# Substitutions in a minibinder against CsiE

A histidine on a beta strand sits at the heart of this site on CsiE, a stationary phase inducible protein from Enterobacteriaceae. Before that strand runs a proline-rich, largely hydrophobic loop, and after it comes a helix.

The target sequence: MAVIFGAWLMQDNDLHEKQIVLLTDKNDALETHIEQQLRELTLLPLNIKRVSTLAFQKEGCPRGVALIVTPYATPLPLFSPPLIHADRALTAHQQQQIRKILES

The starting minibinder, 67 residues long: HSPNAPPFFIIDEERDENGDPYLDVEMFAKVKGGWFFYPFYMSNSEKGREFAAFIMRSFVEEWRAAQ

Predicted starting complex, target first:
Amino acid sequence: MAVIFGAWLMQDNDLHEKQIVLLTDKNDALETHIEQQLRELTLLPLNIKRVSTLAFQKEGCPRGVALIVTPYATPLPLFSPPLIHADRALTAHQQQQIRKILES
Amino acid sequence: HSPNAPPFFIIDEERDENGDPYLDVEMFAKVKGGWFFYPFYMSNSEKGREFAAFIMRSFVEEWRAAQ
Repeated sequence: MAVIFGAWLMQDNDLHEKQIVLLTDKNDALETHIEQQLRELTLLPLNIKRVSTLAFQKEGCPRGVALIVTPYATPLPLFSPPLIHADRALTAHQQQQIRKILES
Repeated sequence: HSPNAPPFFIIDEERDENGDPYLDVEMFAKVKGGWFFYPFYMSNSEKGREFAAFIMRSFVEEWRAAQ
């Protein structure tokens, strides 16, 4: 019984996850810290996809992305999702703006 | 018949309750079928300001090219 319920819940959570792109380059420690902050912002499951700035420049933003977060500067295609640029750990203000975007 | 308005930006540069500076940029652009709203929430640092300026210039250039 518990195994069946857990599997059903995991499938439902995958269908409702918010997709976030974290743009990456050279500062792994900062990228990892920001990712941890994102996971701590909400109890809801997040799908955080790490995308290099080079791959992003070549291929654009993946489909279905609610938010881009990055410490780096990179060209953005027209109609990109909302952007958070944080060259340090996410501030309280940035965390509040992220919650607003994810909960909309 | 009116011409399309150019994009415009509302910029809020302040400090939050912890004294951390922020730079919030909200773009509004006229598109077919209405207005497009696009927010950029930046670090208020030299690099964050440079990135915001780059984004704003890129959108103005895209609008101009589409006219």

The binder's third strand pairs with the target strand at Leu83 and that histidine, His85, while the binder's helix lies against the loop. All structures and outcomes here are computed by a prediction model, and none is measured. Each variant is built on the best design so far, called the parent, and compared with it. Substitutions are always in the binder, and the residues they touch belong to the target.

Variant 1 combines p.Phe36Ile and p.Tyr41Gln in the third strand. Phe36 rests on target Phe79, while Tyr41 pairs its backbone with Leu83 and His85 and lies against Ile84, Gln97 and Ile101. The model estimates that the pair greatly diminishes binding. It cannot place the binder reliably, and either lost ring could be responsible.

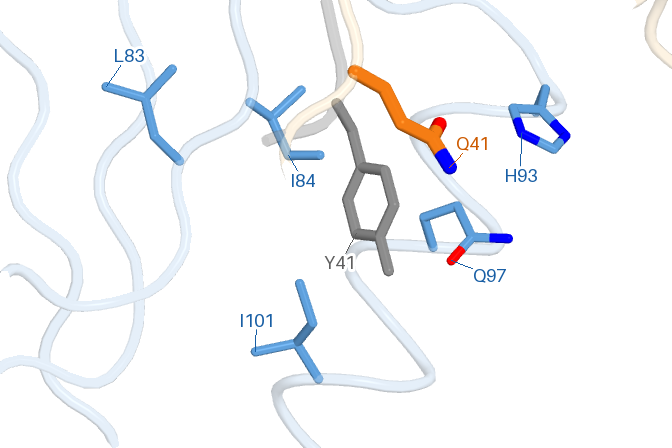
The p.Tyr41Gln site near target Ile84, Gln97 and Ile101, with the old side chain gray, the new one orange and target residues blue. Throughout, dashed lines are the polar contacts of just the one model drawn; the text counts only contacts that most of the models share.

Variant 2 is p.Ser43Pro, in the loop after that strand, where serine hydrogen-bonds to target His85 and Asp87. The result is predicted to be a looser binder than the parent. Its position is uncertain, but proline has neither a backbone NH nor a hydroxyl, so it probably cannot sustain those bonds.

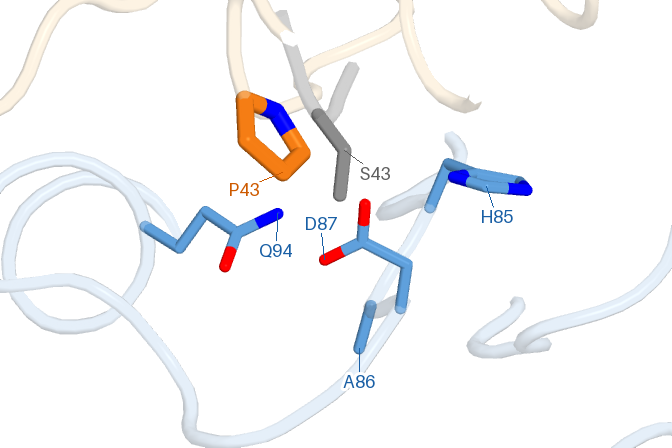
The p.Ser43Pro site beside target His85, Ala86 and Asp87.

Variant 3 joins p.Tyr38Ile to p.Tyr41Asp. Tyr38 touches target Ser80 and Pro81 and hydrogen-bonds to the latter's backbone, while Tyr41 covers Ile84. With these substitutions, the binder's predicted hold loosens sharply. No dependable complex emerges. A charge beside Ile84 may be costly, though the two effects are not separated here.

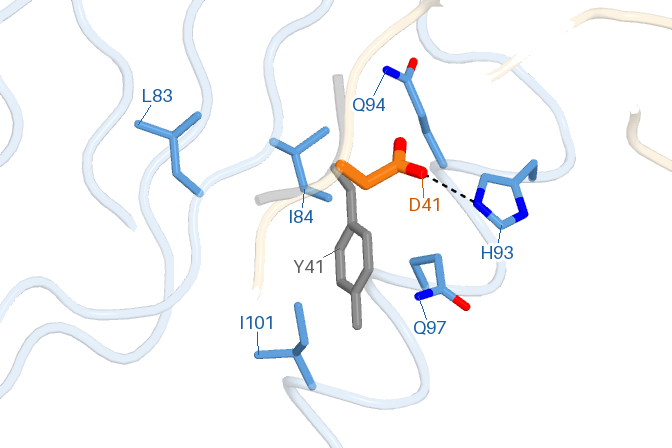
The p.Tyr41Asp site with target Ile84, Gln97 and Ile101.

Variant 4 makes p.Tyr41Glu alone, replacing the ring that meets target Ile84, Gln97 and Ile101. As I read the prediction, this is a large loss for binding. The model settles on no clear arrangement, plausibly because a carboxylate is expensive to strip of water against a partly hydrophobic surface.

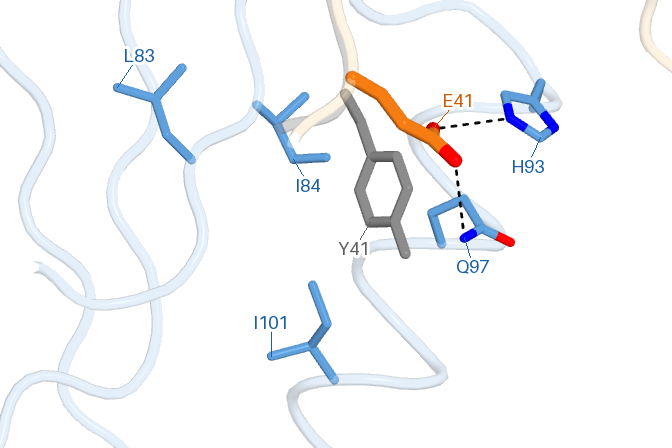
Target Ile84, Gln97 and Ile101 around p.Tyr41Glu.

Variant 5 carries p.Tyr38Glu and p.Tyr41Gln, exchanging the rings that lie on target Pro81 and Ile84, respectively. The model estimates much weaker binding. There is no trustworthy structure to inspect, but flexible polar side chains would presumably cover these nonpolar residues poorly.

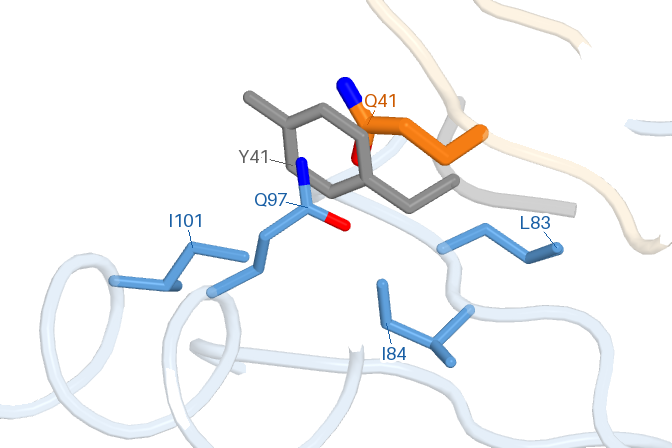
The p.Tyr41Gln site with target Leu83, Ile84, Gln97 and Ile101.

Variant 6 pairs p.Tyr38Leu, at the contact with target Ser80 and Pro81, with p.Phe59Trp, where the binder's helix meets Leu78. It is predicted to bind about as tightly as the parent, which stays in place. Leu38 gives up the hydrogen bond but touches Ser80, Pro81 and Pro82, and Trp59 still meets Leu78. Both positions seem to tolerate another hydrophobic shape, unless opposing effects cancel.

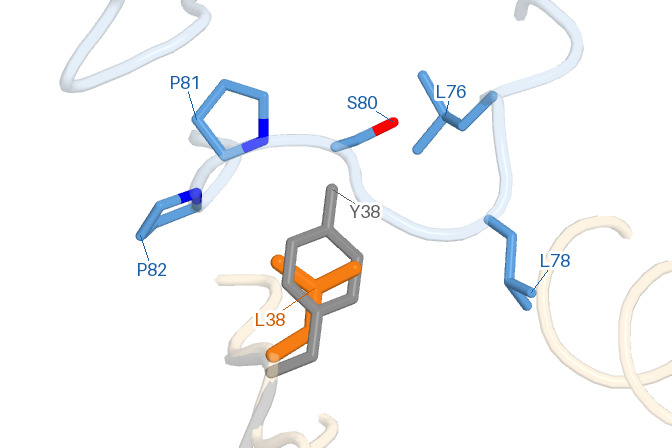
The p.Tyr38Leu site beside target Ser80, Pro81 and Pro82.

Variant 7, p.Tyr41Ile, puts a branched hydrocarbon where tyrosine meets target Ile84, Gln97 and Ile101. With it, the modelled hold loosens. Ile41 keeps the backbone pairing and the contacts with Ile84 and Gln97, but not Ile101. Hydrophobicity alone seems insufficient here, and a broad ring may simply fit better.

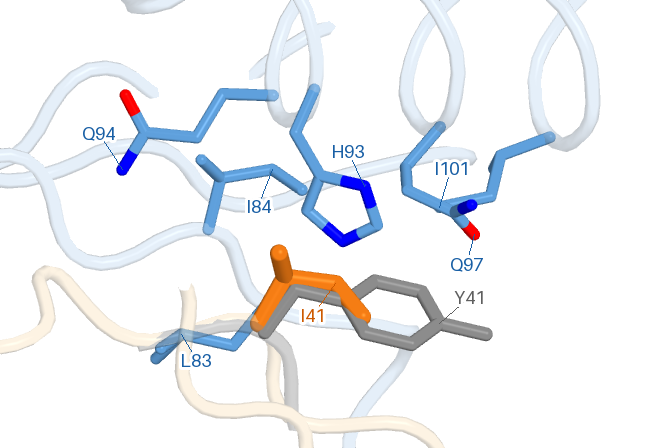
Target Ile84, Gln97 and Ile101 around p.Tyr41Ile.

Variant 8 combines p.Phe36Tyr, at the contact with target Phe79, and p.Ser45Lys, at a loop serine that hydrogen-bonds to Asp87. I read the prediction as a large loss for binding. The binder's placement is unresolved, so contacts cannot tell us whether the added hydroxyl or the long lysine is responsible. A positive charge near an aspartate evidently guarantees nothing.

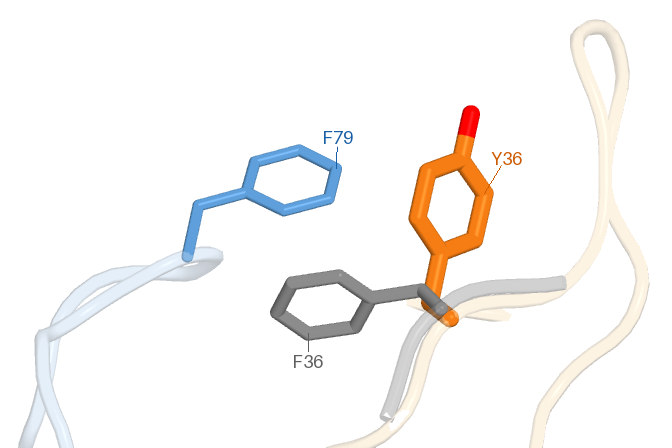
The p.Phe36Tyr site near target Phe79, with the variant laid onto the parent's pose.

Variant 9 is p.Glu62Gln, at a helix position with no consistent target contact. The model estimates that it boosts binding. Gln62 hydrogen-bonds to the backbone of target Leu76 and Leu78 and rests against Pro77 and Leu78. An amide can donate hydrogen bonds as well as accept them, and its neutrality probably suits this hydrophobic loop. This variant becomes the parent.

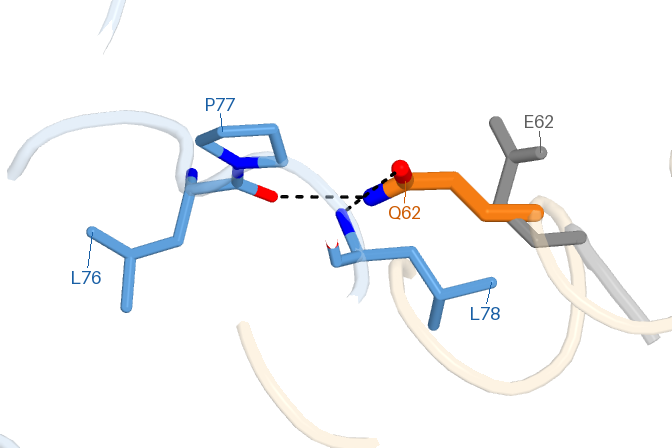
The p.Glu62Gln site with target Leu76, Pro77 and Leu78.

Variant 10 brings p.Phe36Ala, where the strand touches target Phe79, and p.Ile55His, where the helix touches Leu76. The result is a looser predicted binder than the parent. Ala36 meets Leu78 and Phe79, and His55 keeps Leu76 while adding Leu83 and a hydrogen bond to His85. However, binder Ser43 loses bonds to the backbone of His85 and Asp87, which may outweigh the additions.

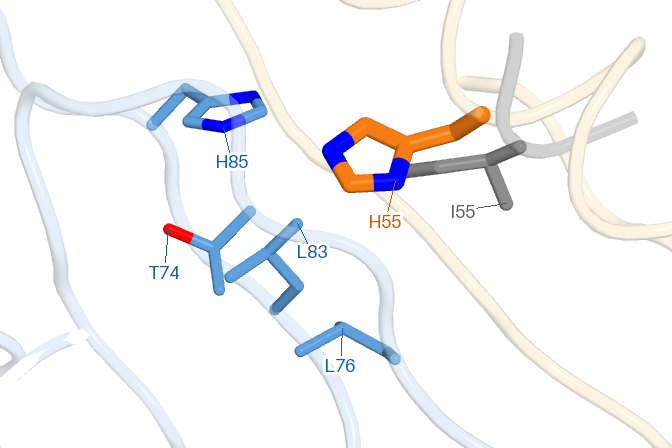
The p.Ile55His site among target Leu76, Leu83 and His85.

Variant 11 makes p.Phe40Ile and p.Ile55Val. In the parent, the strand's Phe40 only grazes target Leu83, and Ile55 sits on Leu76. With both changes, the computed hold loosens greatly. Ile40 touches Leu83 and Val55 keeps Leu76, but binder Ser43 again loses bonds to the target backbone. Shrinking both side chains may shift how the strand and helix sit.

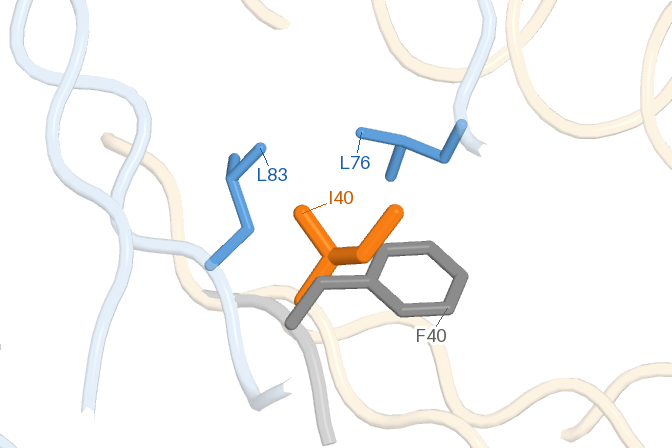
The p.Phe40Ile site beside target Leu76 and Leu83.

Variant 12, p.Ile55Gln, changes only the helix residue on target Leu76. To my eye, the prediction is a loss for binding. Gln55 still touches Leu76 and even hydrogen-bonds to its backbone. That bond probably fails to repay the cost of burying an amide where a hydrocarbon was.

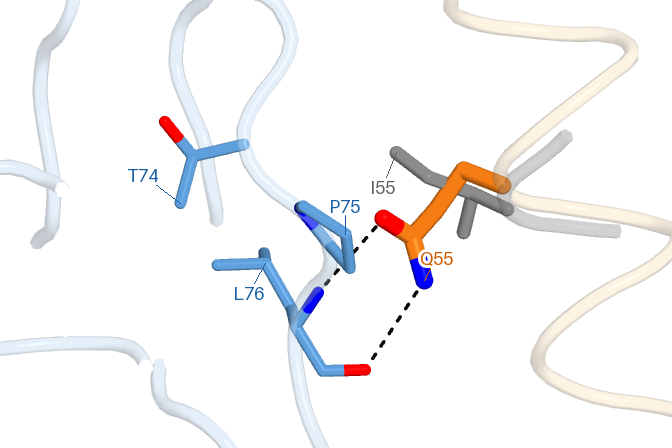
Target Thr74, Pro75 and Leu76 around p.Ile55Gln.

Variant 13 introduces p.Tyr38Lys and p.Tyr41Arg. The parent's Tyr38 lies along target Ser80, Pro81 and Pro82, and its Tyr41 against Ile84, Gln97 and Ile101. The model estimates a steep fall in binding. It finds no convincing placement, suggesting that positive charges are poor stand-ins for this pair of rings.

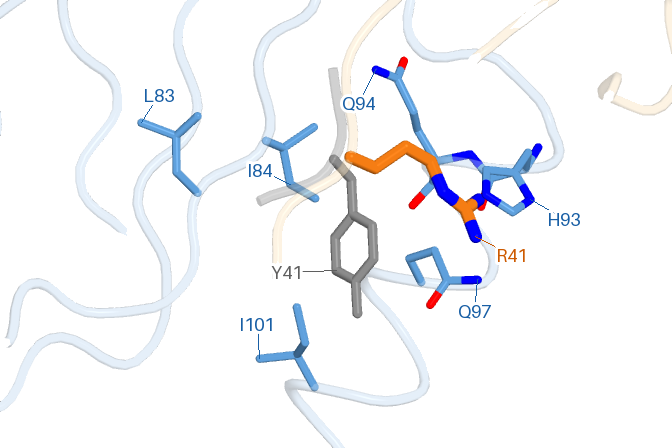
The p.Tyr41Arg site near target Ile84, Gln97 and Ile101, with the variant laid onto the parent's pose.

Variant 14 is p.Tyr41Gln by itself, at the contact with target Ile84, Gln97 and Ile101. It is predicted to be a far looser binder than the parent. No reliable complex forms, so even an uncharged polar residue seems unsuitable here. This substitution could by itself account for variants 1 and 5.

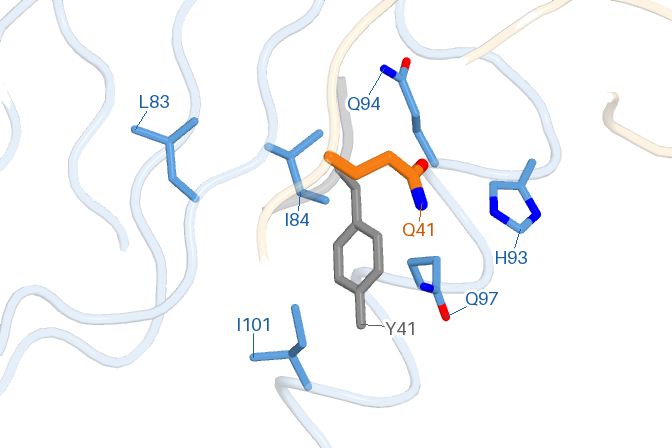
The p.Tyr41Gln site facing target Ile84, Gln97 and Ile101.

Variant 15, p.Tyr41Leu, swaps the same ring on target Ile84, Gln97 and Ile101 for an aliphatic side chain. With it, the expected hold loosens. Like isoleucine, leucine preserves the strand pairing and touches Ile84 and Gln97. Both cost less than the polar replacements, probably because they retain part of the ring's nonpolar cover.

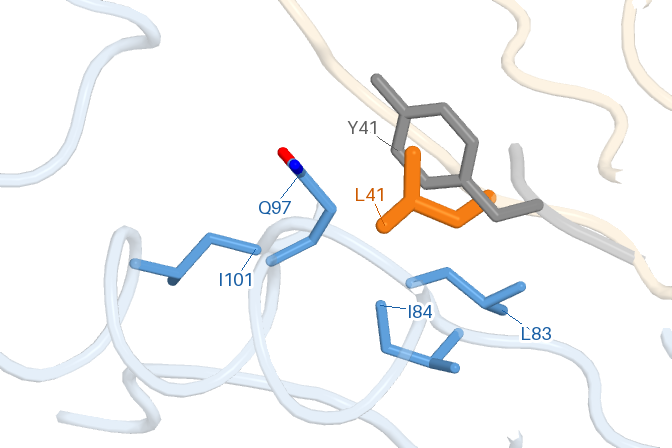
Target Leu83, Ile84, Gln97 and Ile101 around p.Tyr41Leu.

Variant 16 couples p.Tyr41Gln, over target Ile84, with p.Phe54Leu, where the helix leans on Pro75. I see a large predicted loss for binding. The model cannot position the binder with confidence. Since Gln41 does that alone, we learn little about Leu54.

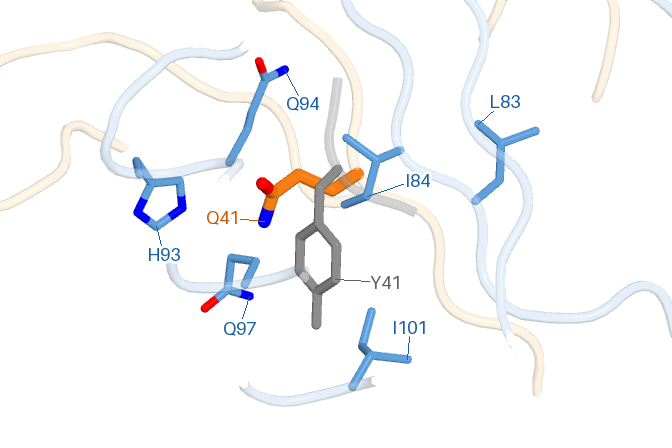
The p.Tyr41Gln site with target Ile84, Gln94, Gln97 and Ile101.

Variant 17 makes p.Phe54Leu and p.Trp63Phe, at helix residues that rest on target Pro75 and Phe79, respectively. The model estimates that they diminish binding severely. Leu54 only brushes Thr74 and Pro75, and Phe63 scarcely reaches Leu78. The smaller side chains probably leave the loop poorly covered, though their shares are unknown.

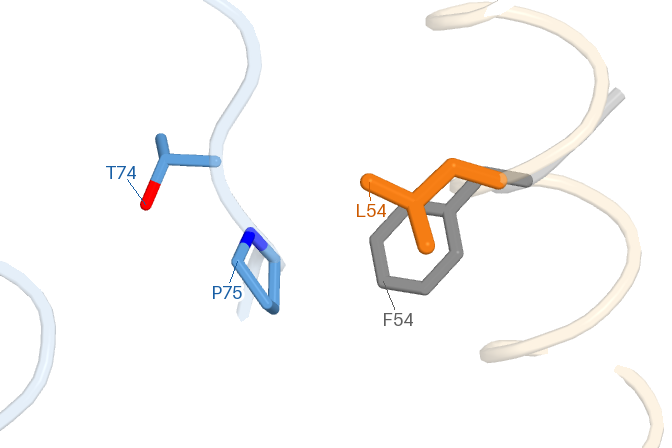
The p.Phe54Leu site beside target Thr74 and Pro75.

Variant 18 combines p.Asp20Glu and p.Tyr38Ile. Asp20, in the second strand, has no lasting target contact in the parent, while Tyr38 lines Ser80 to Pro82 and bonds to the Pro81 backbone. The result is predicted to be a far tighter binder, and it becomes the parent. Glu20 also lacks a steady partner, and Ile38 touches only Ser80. Elsewhere, binder Phe51 trades target Thr74 for Tyr72 and binder Phe54 gains Thr74, while Tyr41 loses target Ile101 and Gln62 its bond to Leu78. These shifts do not readily explain the gain, and neither substitution can take sole credit.

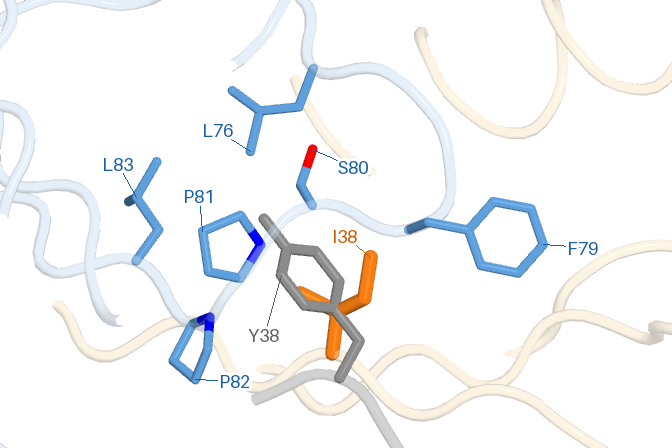
The p.Tyr38Ile site with target Ser80, Pro81 and Pro82.

Variant 19 carries p.Phe37Arg and p.Phe40Met in the third strand. Phe37 has no regular contact with the target, and Phe40 now meets Leu76 and Leu83. With this pair, the predicted hold tightens, and both are kept. Arg37 finds no steady partner either, and Met40 touches only Leu83. Flexible methionine may fit more comfortably, but the contacts leave the cause open.

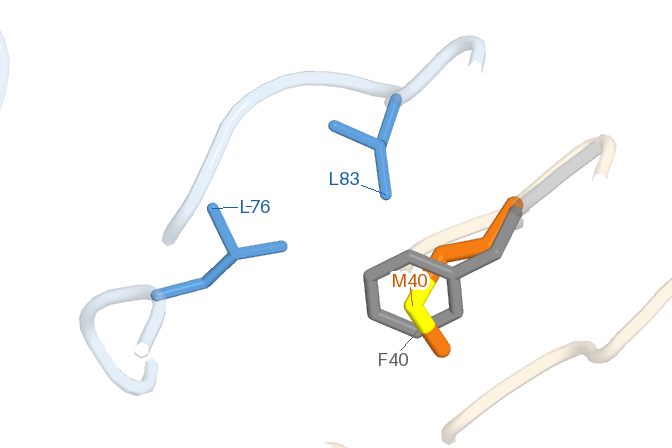
Target Leu76 and Leu83 beside p.Phe40Met.

The best design overall is variant 19, which carries p.Asp20Glu, p.Phe37Arg, p.Tyr38Ile, p.Phe40Met and p.Glu62Gln. It is predicted to bind far better than the start, with a confidently modelled interface.

Its sequence: HSPNAPPFFIIDEERDENGEPYLDVEMFAKVKGGWFRIPMYMSNSEKGREFAAFIMRSFVEQWRAAQ

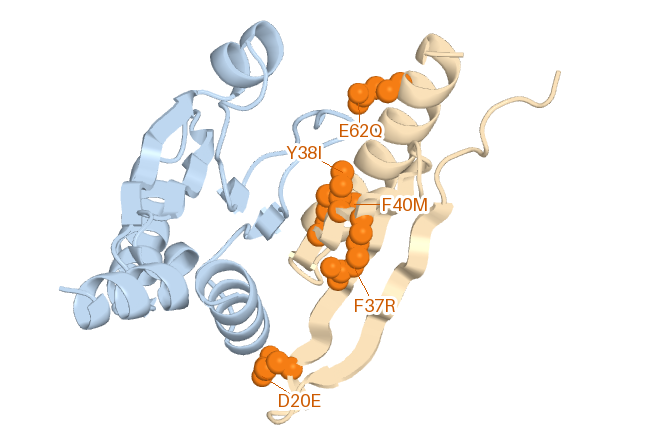
The whole final complex, with the target pale blue, the binder pale orange and side chains that differ from the start as orange spheres.

So what does CsiE want from a binder? The predictions favor a strand that pairs with target Leu83 and His85 through binder Pro39 and Tyr41, followed by Ser43 and Ser45, which hydrogen-bond to target Asp87. The clearest preference is for tyrosine at position 41, against target Ile84 and Gln97. Aliphatic replacements do worse there, and every variant with glutamine or a charged residue does far worse. Positions 38 and 40 can do without rings, holding isoleucine and methionine in the best design, although each arrives alongside another substitution.

Along the target's proline-rich loop, the predictions favor a bulky hydrophobic helix face, built from binder Phe51, Phe54, Ile55 and Phe59, with neutral Gln62 bonding to the loop's backbone. They argue against proline at 43, polar residues at 55 and glutamate at 62. On the evidence of paired substitutions, they also argue against shrinking 40 and 55 together, or 54 and 63 together, and against combining tyrosine at 36 with lysine at 45.